# Mutating a minibinder against Dictyostelium NEDD8-like protein 2

The target is NEDD8-like protein 2, a ubiquitin-like protein from Dictyostelium.

Target sequence: MNINLQFHSTGKRTELNFDETDKIELIKNSIRIMEGINPQEQKLIFDGKVLKDTSTLKSCGIKDGSTISVLFEKSSNFLK

Starting minibinder, 68 residues: SPEERAHFAYVAPMMALFGQGLSEKEVQAQVRKDLREGKVGPMTREMIRDMGVPEFVLIVRKIWPAAQ

Computed backbone of the complex, before any changes:
């Protein structure tokens, strides 16, 4: 299924393909490779809720065409 | 940063390997060779240590169509 990632800081949108049994941690690792930001510094929000790393996309109610908001909250960015 | 530039400079050619038709397993073998030869920068090496070669390669394959 195709998922839209909406990056809060830049307004950038990126579409990636995942399976409904994939976990949120796979999305965070994908963002790590694309953006260079560690998963512990990422906050993923869907339907007003912060998503847990161990949850599957299905269990979060994420479907084809859903948009997940991505926020970055790392210590080094905290100091800028 | 230099580390981020090295990371993206490594990932971009790896995406091209998928464009050439290499399988995930073939790309995994290339990554393991690059690690042995010291061709992988510290940021990318840490990512591979944390997630493993198979997941790292899988993700790059997922990113590749979006980068086209």
């Amino acid at each position: 299924m195709n998922i839209n990632l909406q990056f809060h800081s830049t307004g950038k949108r990126t579409e990636l393909n995942f399976d409904e049994t994939d976990k949120i941690e796979l999305i965070k690792n994908s963002i790590r490779i694309m953006e260079g930001i560690n998963p512990q510094e990422q906050k993923l929000i869907f339907d007003g809720k912060v998503l847990k790393d161990t949850s599957t996309l299905k269990s979060c109610g994420i479907k084809d065409g859903s948009t997940i908001s991505v926020l970055f909250e790392k210590s080094s960015n905290f100091l800028k | 940063s230099p580390e981020e530039r090295a990371h993206f400079a490594y990932v971009a050619p790896m995406m091209a390997l998928f464009g050439q038709g290499l399988s995930e397993k073939e790309v995994q073998a290339q990554v393991r060779k690059d690690l042995r030869e010291g061709k992988v920068g510290p940021m990318t090496r840490e990512m591979i240590r944390d997630m493993g070669v198979p997941e790292f390669v899988l993700i790059v394959r997922k990113i590749w169509p979006a980068a086209q």

The site centers on a helical stretch of the target from Leu26 to Glu35. Binder helices 1, 3 and 4 surround the target's hydrophobic Ile33, while polar contacts reach target Asn17, Asn29 and Arg32. All structures and outcomes here are computational predictions, and real binding may differ.

Every mutation is in the binder. Each mutant is compared with the template, the best design so far, and its mutations carry forward only if it becomes the new template.

## Phe8Tyr and Asp50Pro

Tyrosine in place of Phe8, with proline in place of Asp50, is computed to be highly unfavorable. Phe8 lies against target Met34 and Glu35, and Asp50 forms a salt bridge with target Arg32. The mutant cannot be placed reliably. Proline removes the charge and may also distort helix 3.

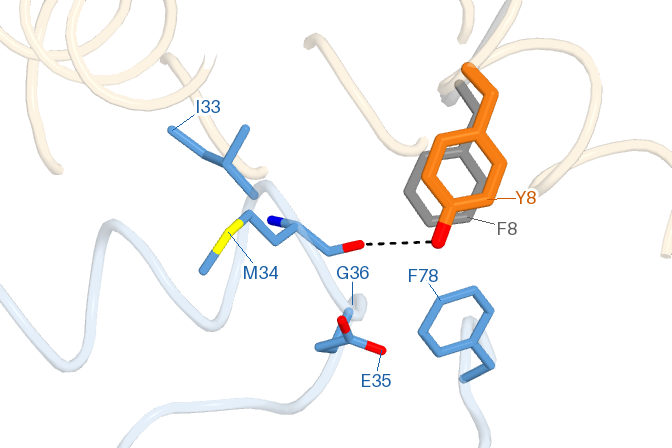
Tyrosine (orange) in place of Phe8 (gray), with target residues including Met34 and Glu35 in blue. Here and below, any dashes link polar atoms that lie close in one sampled model; a bond that most other predictions lack is treated as absent in the text.

## Met51Ile and Glu55Pro

With isoleucine in place of Met51 and proline in place of Glu55, the mutant underperforms in silico. Residue 51 still touches target Asn29 but no longer reaches Ile33. Proline gives up glutamate's packing against target Leu26 and its hydrogen bond to Asn29. Either mutation could be responsible.

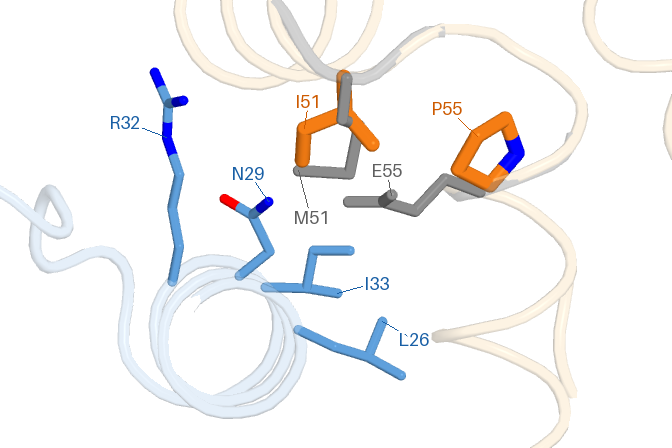
Isoleucine in place of Met51 and proline in place of Glu55, near target Leu26, Asn29 and Ile33.

## Phe8Trp and Met47Gln

Tryptophan in place of Phe8 and glutamine in place of Met47 are together predicted to weaken binding. The larger ring keeps target Met34 but loses Glu35. Glutamine preserves methionine's contacts and adds a hydrogen bond to the target's Arg32 backbone, which apparently does not compensate.

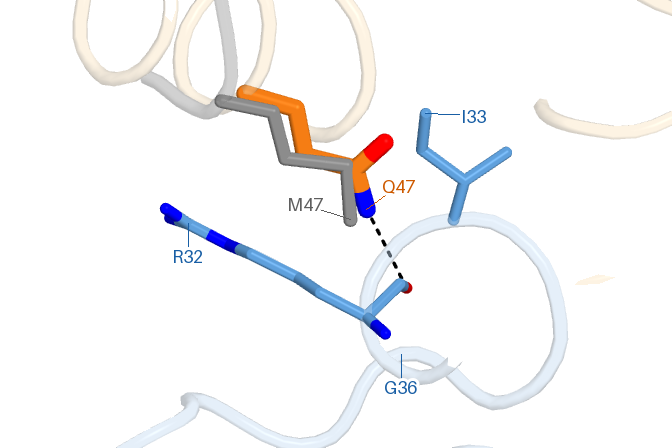
Glutamine in place of Met47, beside target Arg32 and Ile33.

## Met51Arg and Lys62Gln

Arginine in place of Met51, with glutamine in place of Lys62, greatly underperforms in silico. No dependable binding mode emerges. In the template, Met51 covers target Asn29 and Ile33, while Lys62 engages target Phe18 and the Asn17 backbone. A charged arginine may be poorly suited to covering Ile33.

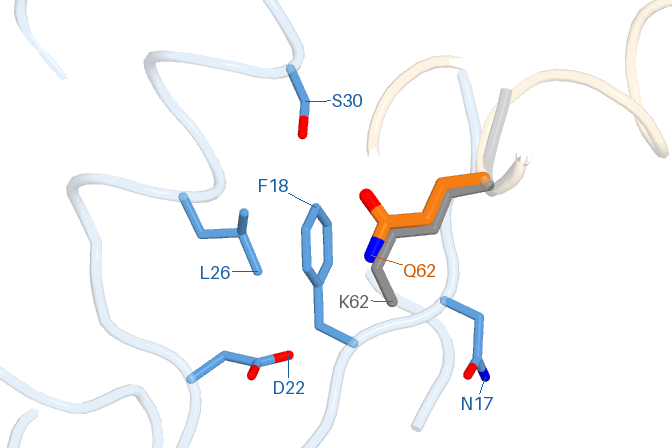
Glutamine in place of Lys62, overlaid on the template's pose near target Asn17 and Phe18.

## Glu55Ser and Phe56Tyr

Binding is predicted to weaken sharply with serine in place of Glu55 and tyrosine in place of Phe56. Serine loses target Leu26 and Asn29, probably because it is too short. Tyrosine stays on target Ile33, now joined by binder Val11 and Val60, although its hydroxyl may be costly to bury.

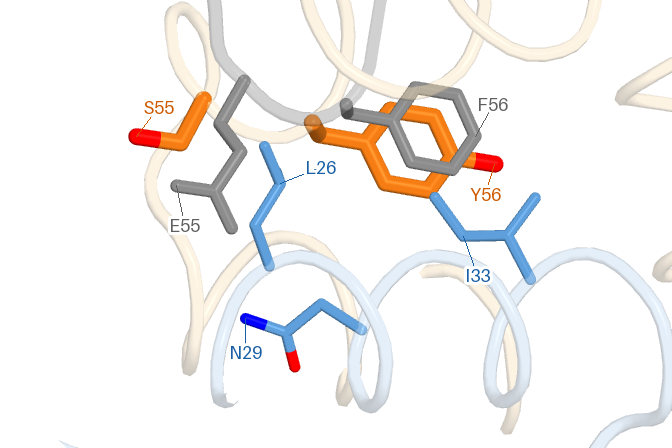
Serine in place of Glu55 and tyrosine in place of Phe56, near target Leu26, Asn29 and Ile33.

## Met51Gly and Glu55Ser

Glycine in place of Met51, with serine in place of Glu55, is computed to be very unfavorable. Both original side chains meet target Asn29, and without them the binder's position is uncertain. Glycine may also loosen helix 3.

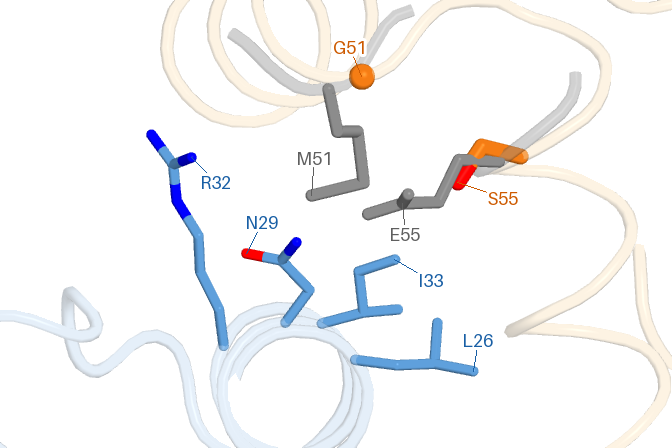
Glycine in place of Met51 and serine in place of Glu55, near target Leu26, Asn29 and Ile33.

## Phe8Val and Asp50Asn

The mutant with valine in place of Phe8 and asparagine in place of Asp50 severely underperforms in silico. Its docking is too uncertain to assign contacts. Valine offers less surface to target Met34 and Glu35, and neutral asparagine cannot form a salt bridge with target Arg32.

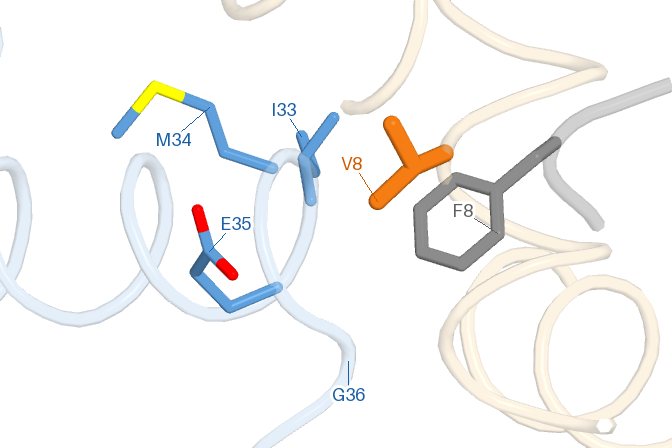
Valine in place of Phe8, beside target Met34 and Glu35.

## Asp50Asn and Ile63Leu

Asparagine in place of Asp50, now with leucine in place of Ile63, is predicted to weaken binding. Leucine retains target Ile33 and Met34 and adds Leu16, but asparagine only grazes target Arg32. The missing salt bridge is a plausible cause.

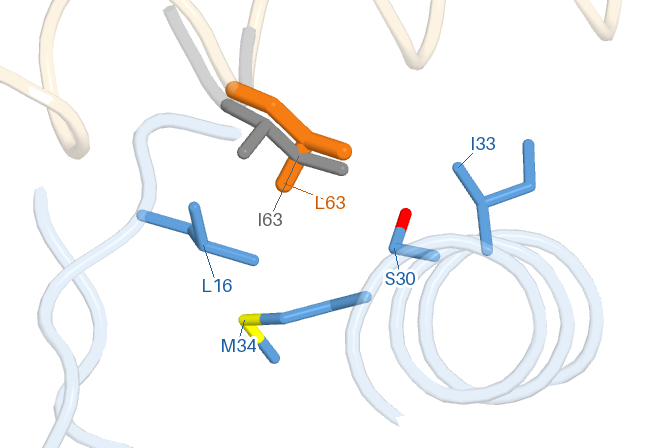
Leucine in place of Ile63, among target Leu16, Ile33 and Met34.

## Met47Glu and Asp50Tyr

Combining glutamate in place of Met47 with tyrosine in place of Asp50 is computed to be strongly unfavorable. No credible complex results. Tyrosine removes the acidic partner of target Arg32, and glutamate introduces charge where methionine lay against target Arg32 and Ile33.

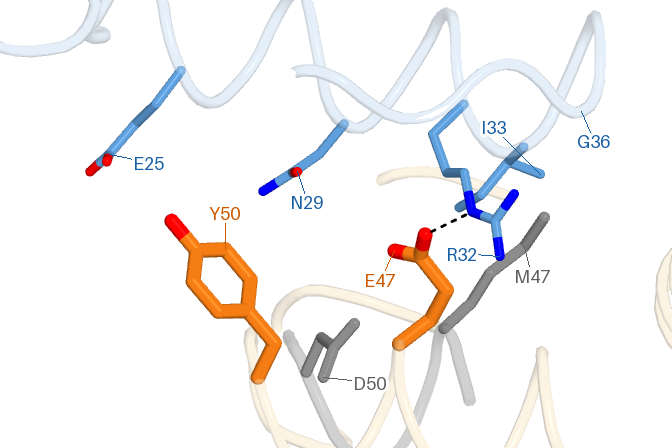
Glutamate in place of Met47 and tyrosine in place of Asp50, near target Arg32 and Ile33.

## Gln20Arg and Met47Ile

With arginine in place of Gln20 and isoleucine in place of Met47, the mutant outperforms in silico and becomes the template. Residue 20 makes no lasting target contact in either form, and isoleucine keeps target Arg32 and Ile33. Packing against Ile33 shifts from binder His7 to Val11. These modest changes do not clearly explain the gain.

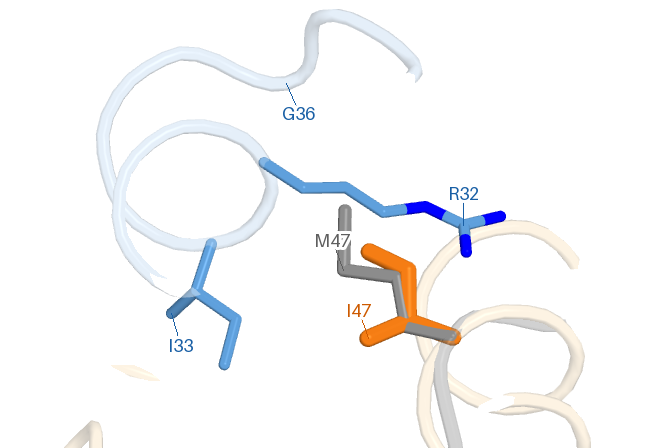
Isoleucine in place of Met47, beside target Arg32 and Ile33.

## Glu4Arg and Ile63Leu

Arginine in place of Glu4, with leucine in place of Ile63, is predicted to strengthen binding, and both enter the template. Glu4 only brushes target Gly36, whereas arginine donates a hydrogen bond to the target's Glu35 backbone. Leucine again adds target Leu16. Either new contact could help.

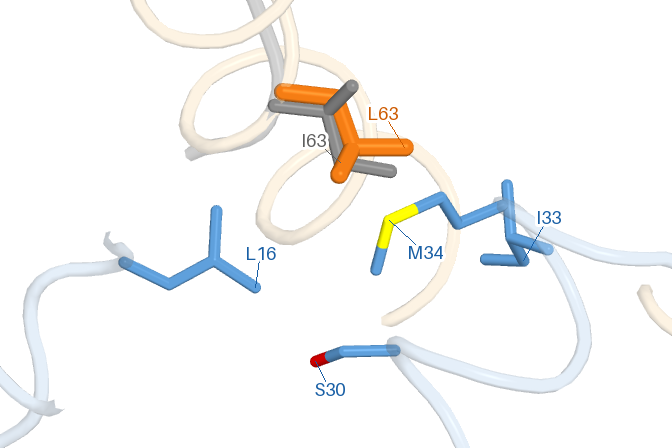
Leucine in place of Ile63, near target Leu16, Ile33 and Met34.

## Pro13Glu and Leu63Ile

Glutamate in place of Pro13, with isoleucine back in place of Leu63, is computed to be favorable, giving a new template. Residue 63 loses target Leu16, binder Ile47 loses target Ile33, and binder Met43 gains target Gly36. Residue 13 has no persistent target contact before or after, but removing proline may stabilize helix 1.

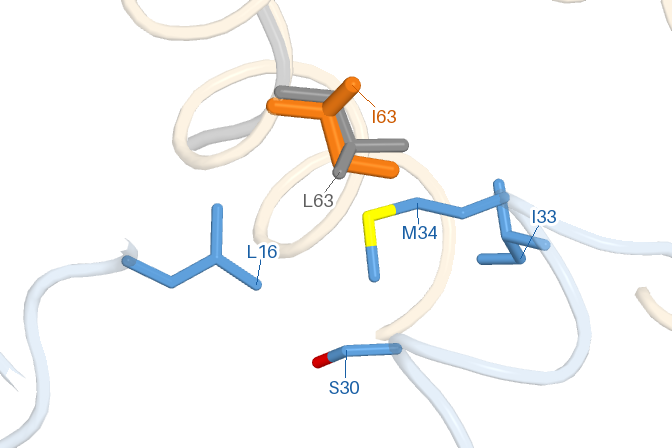
Isoleucine in place of Leu63, near target Leu16, Ile33 and Met34.

## Phe8Leu and Asp50Asn

Leucine in place of Phe8, with asparagine in place of Asp50, is predicted to weaken binding greatly. Leucine keeps target Glu35, but the salt bridge to target Arg32 disappears, and binder Glu55 releases target Leu26 and Asn29. A new salt bridge from binder Arg4 to target Glu35 seems insufficient to offset this.

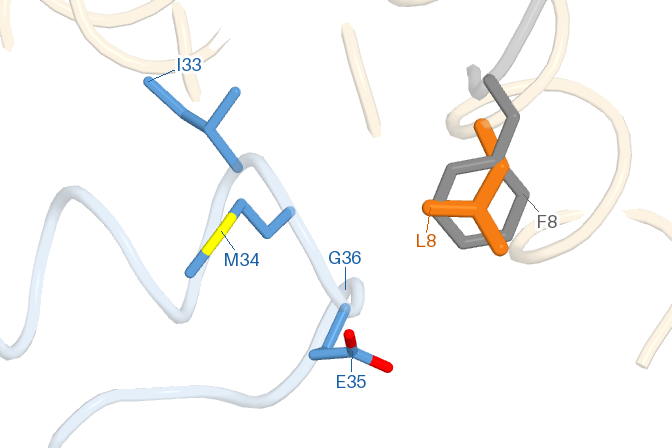
Leucine in place of Phe8, beside target Met34 and Glu35.

## His7Asn and Glu46Ala

Asparagine in place of His7, with alanine in place of Glu46, underperforms by a wide margin in silico. Asparagine retains the hydrogen bond to the target's Ile33 backbone, and residue 46 still scarcely meets target Arg32. The cost may be indirect, since binder Arg4 and Met43 both lose target Gly36.

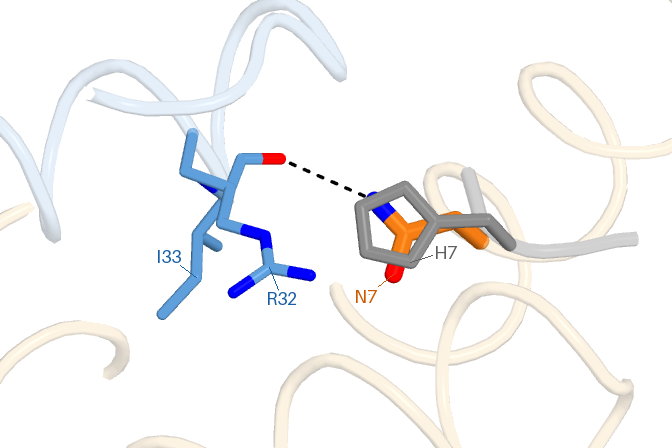
Asparagine in place of His7, beside target Arg32 and Ile33.

## Arg4Leu and Ile59Leu

Leucine in place of both Arg4 and Ile59 is computed to be roughly neutral, so the template stays. Leu59 preserves packing against target Leu26, Asn29, Ser30 and Ile33. Residue 4 loses its hydrogen bonds to the target's Glu35 and Gly36 backbone, and binder Met43 leaves Gly36. These contacts may be dispensable, unless Leu59 compensates.

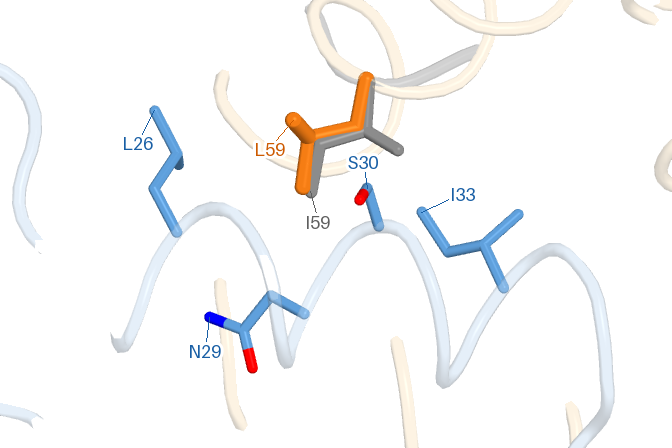
Leucine in place of Ile59, among target Leu26, Asn29, Ser30 and Ile33.

## Arg4Asn and Ile59Thr

Asparagine in place of Arg4, with threonine in place of Ile59, is computed to be highly unfavorable. Asparagine loses arginine's hydrogen bonds, and threonine loses target Leu26 and Asn29. Binder Lys62 trades target Asn17 and Phe18 for a salt bridge with target Asp22. Since the preceding mutant tolerates losing Arg4, the small, polar threonine is the likelier cause.

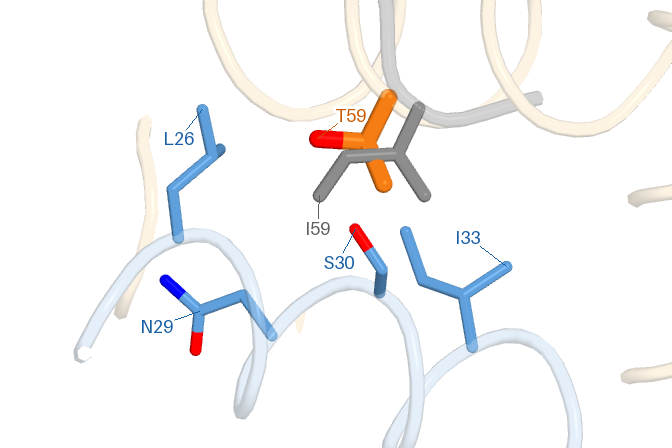
Threonine in place of Ile59, near target Leu26, Asn29, Ser30 and Ile33.

## His7Met and Ile63Leu

Binding is predicted to weaken substantially with methionine in place of His7 and leucine in place of Ile63. Methionine touches target Ile33 but cannot replace histidine's hydrogen bond to its backbone. Leucine adds target Leu16, while binder Arg4 loses target Gly36. Because an earlier template accommodates Leu63, suspicion falls on Met7.

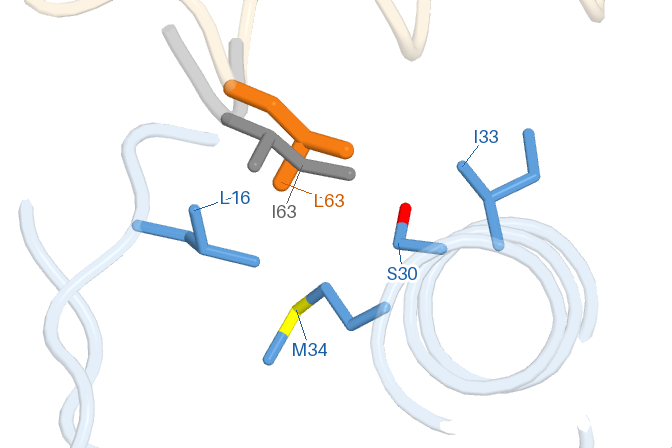
Leucine in place of Ile63, beside target Leu16, Ile33 and Met34.

## Phe8Met and Ile59Met

Methionine in place of both Phe8 and Ile59 greatly underperforms in silico. Met59 keeps isoleucine's contacts, but Met8 only skims target Met34 and Glu35. Binder Glu55 again releases target Leu26 and Asn29. Flexible side chains may hold the helices less precisely than a ring and a branched chain do.

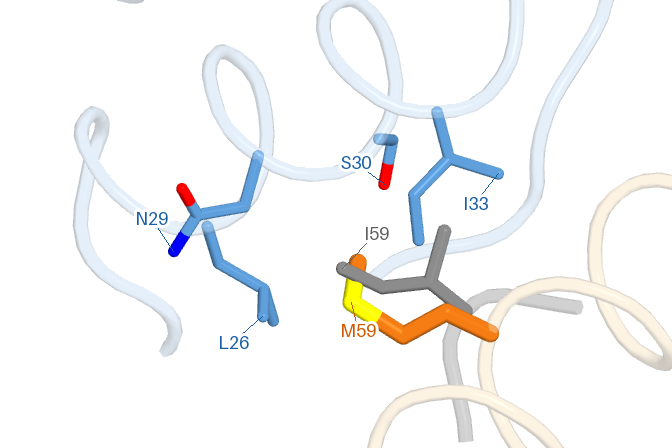
Methionine in place of Ile59, among target Leu26, Asn29, Ser30 and Ile33.

## The resulting design and its interface

The best design carries arginine in place of Glu4, glutamate in place of Pro13, arginine in place of Gln20 and isoleucine in place of Met47. It far outperforms the starting design in silico, although paired mutations prevent crediting any one alone.

Final sequence: SPERRAHFAYVAEMMALFGRGLSEKEVQAQVRKDLREGKVGPMTREIIRDMGVPEFVLIVRKIWPAAQ

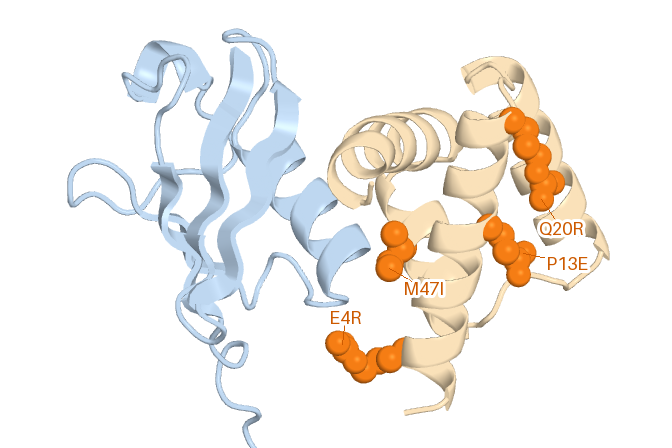
The final complex, with the target pale blue, the binder pale orange and side chains that differ from the start as orange spheres.

The predictions favor a hydrophobic collar around target Ile33, built from binder Val11, Met51, Phe56, Ile59 and Ile63. Position 59 suits isoleucine or leucine, position 47 suits isoleucine against target Arg32, and position 8 fares best with phenylalanine beside target Glu35.

Around this core, they favor specific polar partners: aspartate at 50 for target Arg32, glutamate at 55 for target Asn29, histidine at 7 for the target's Ile33 backbone, and lysine at 62 for its Asn17 backbone. Position 4 appears more tolerant.

The paired results argue against neutralizing binder Asp50, shortening Met51 or Glu55, replacing His7 or Phe8, adding polarity to the collar, or putting proline into the helices. An extra contact alone does not ensure stronger predicted binding.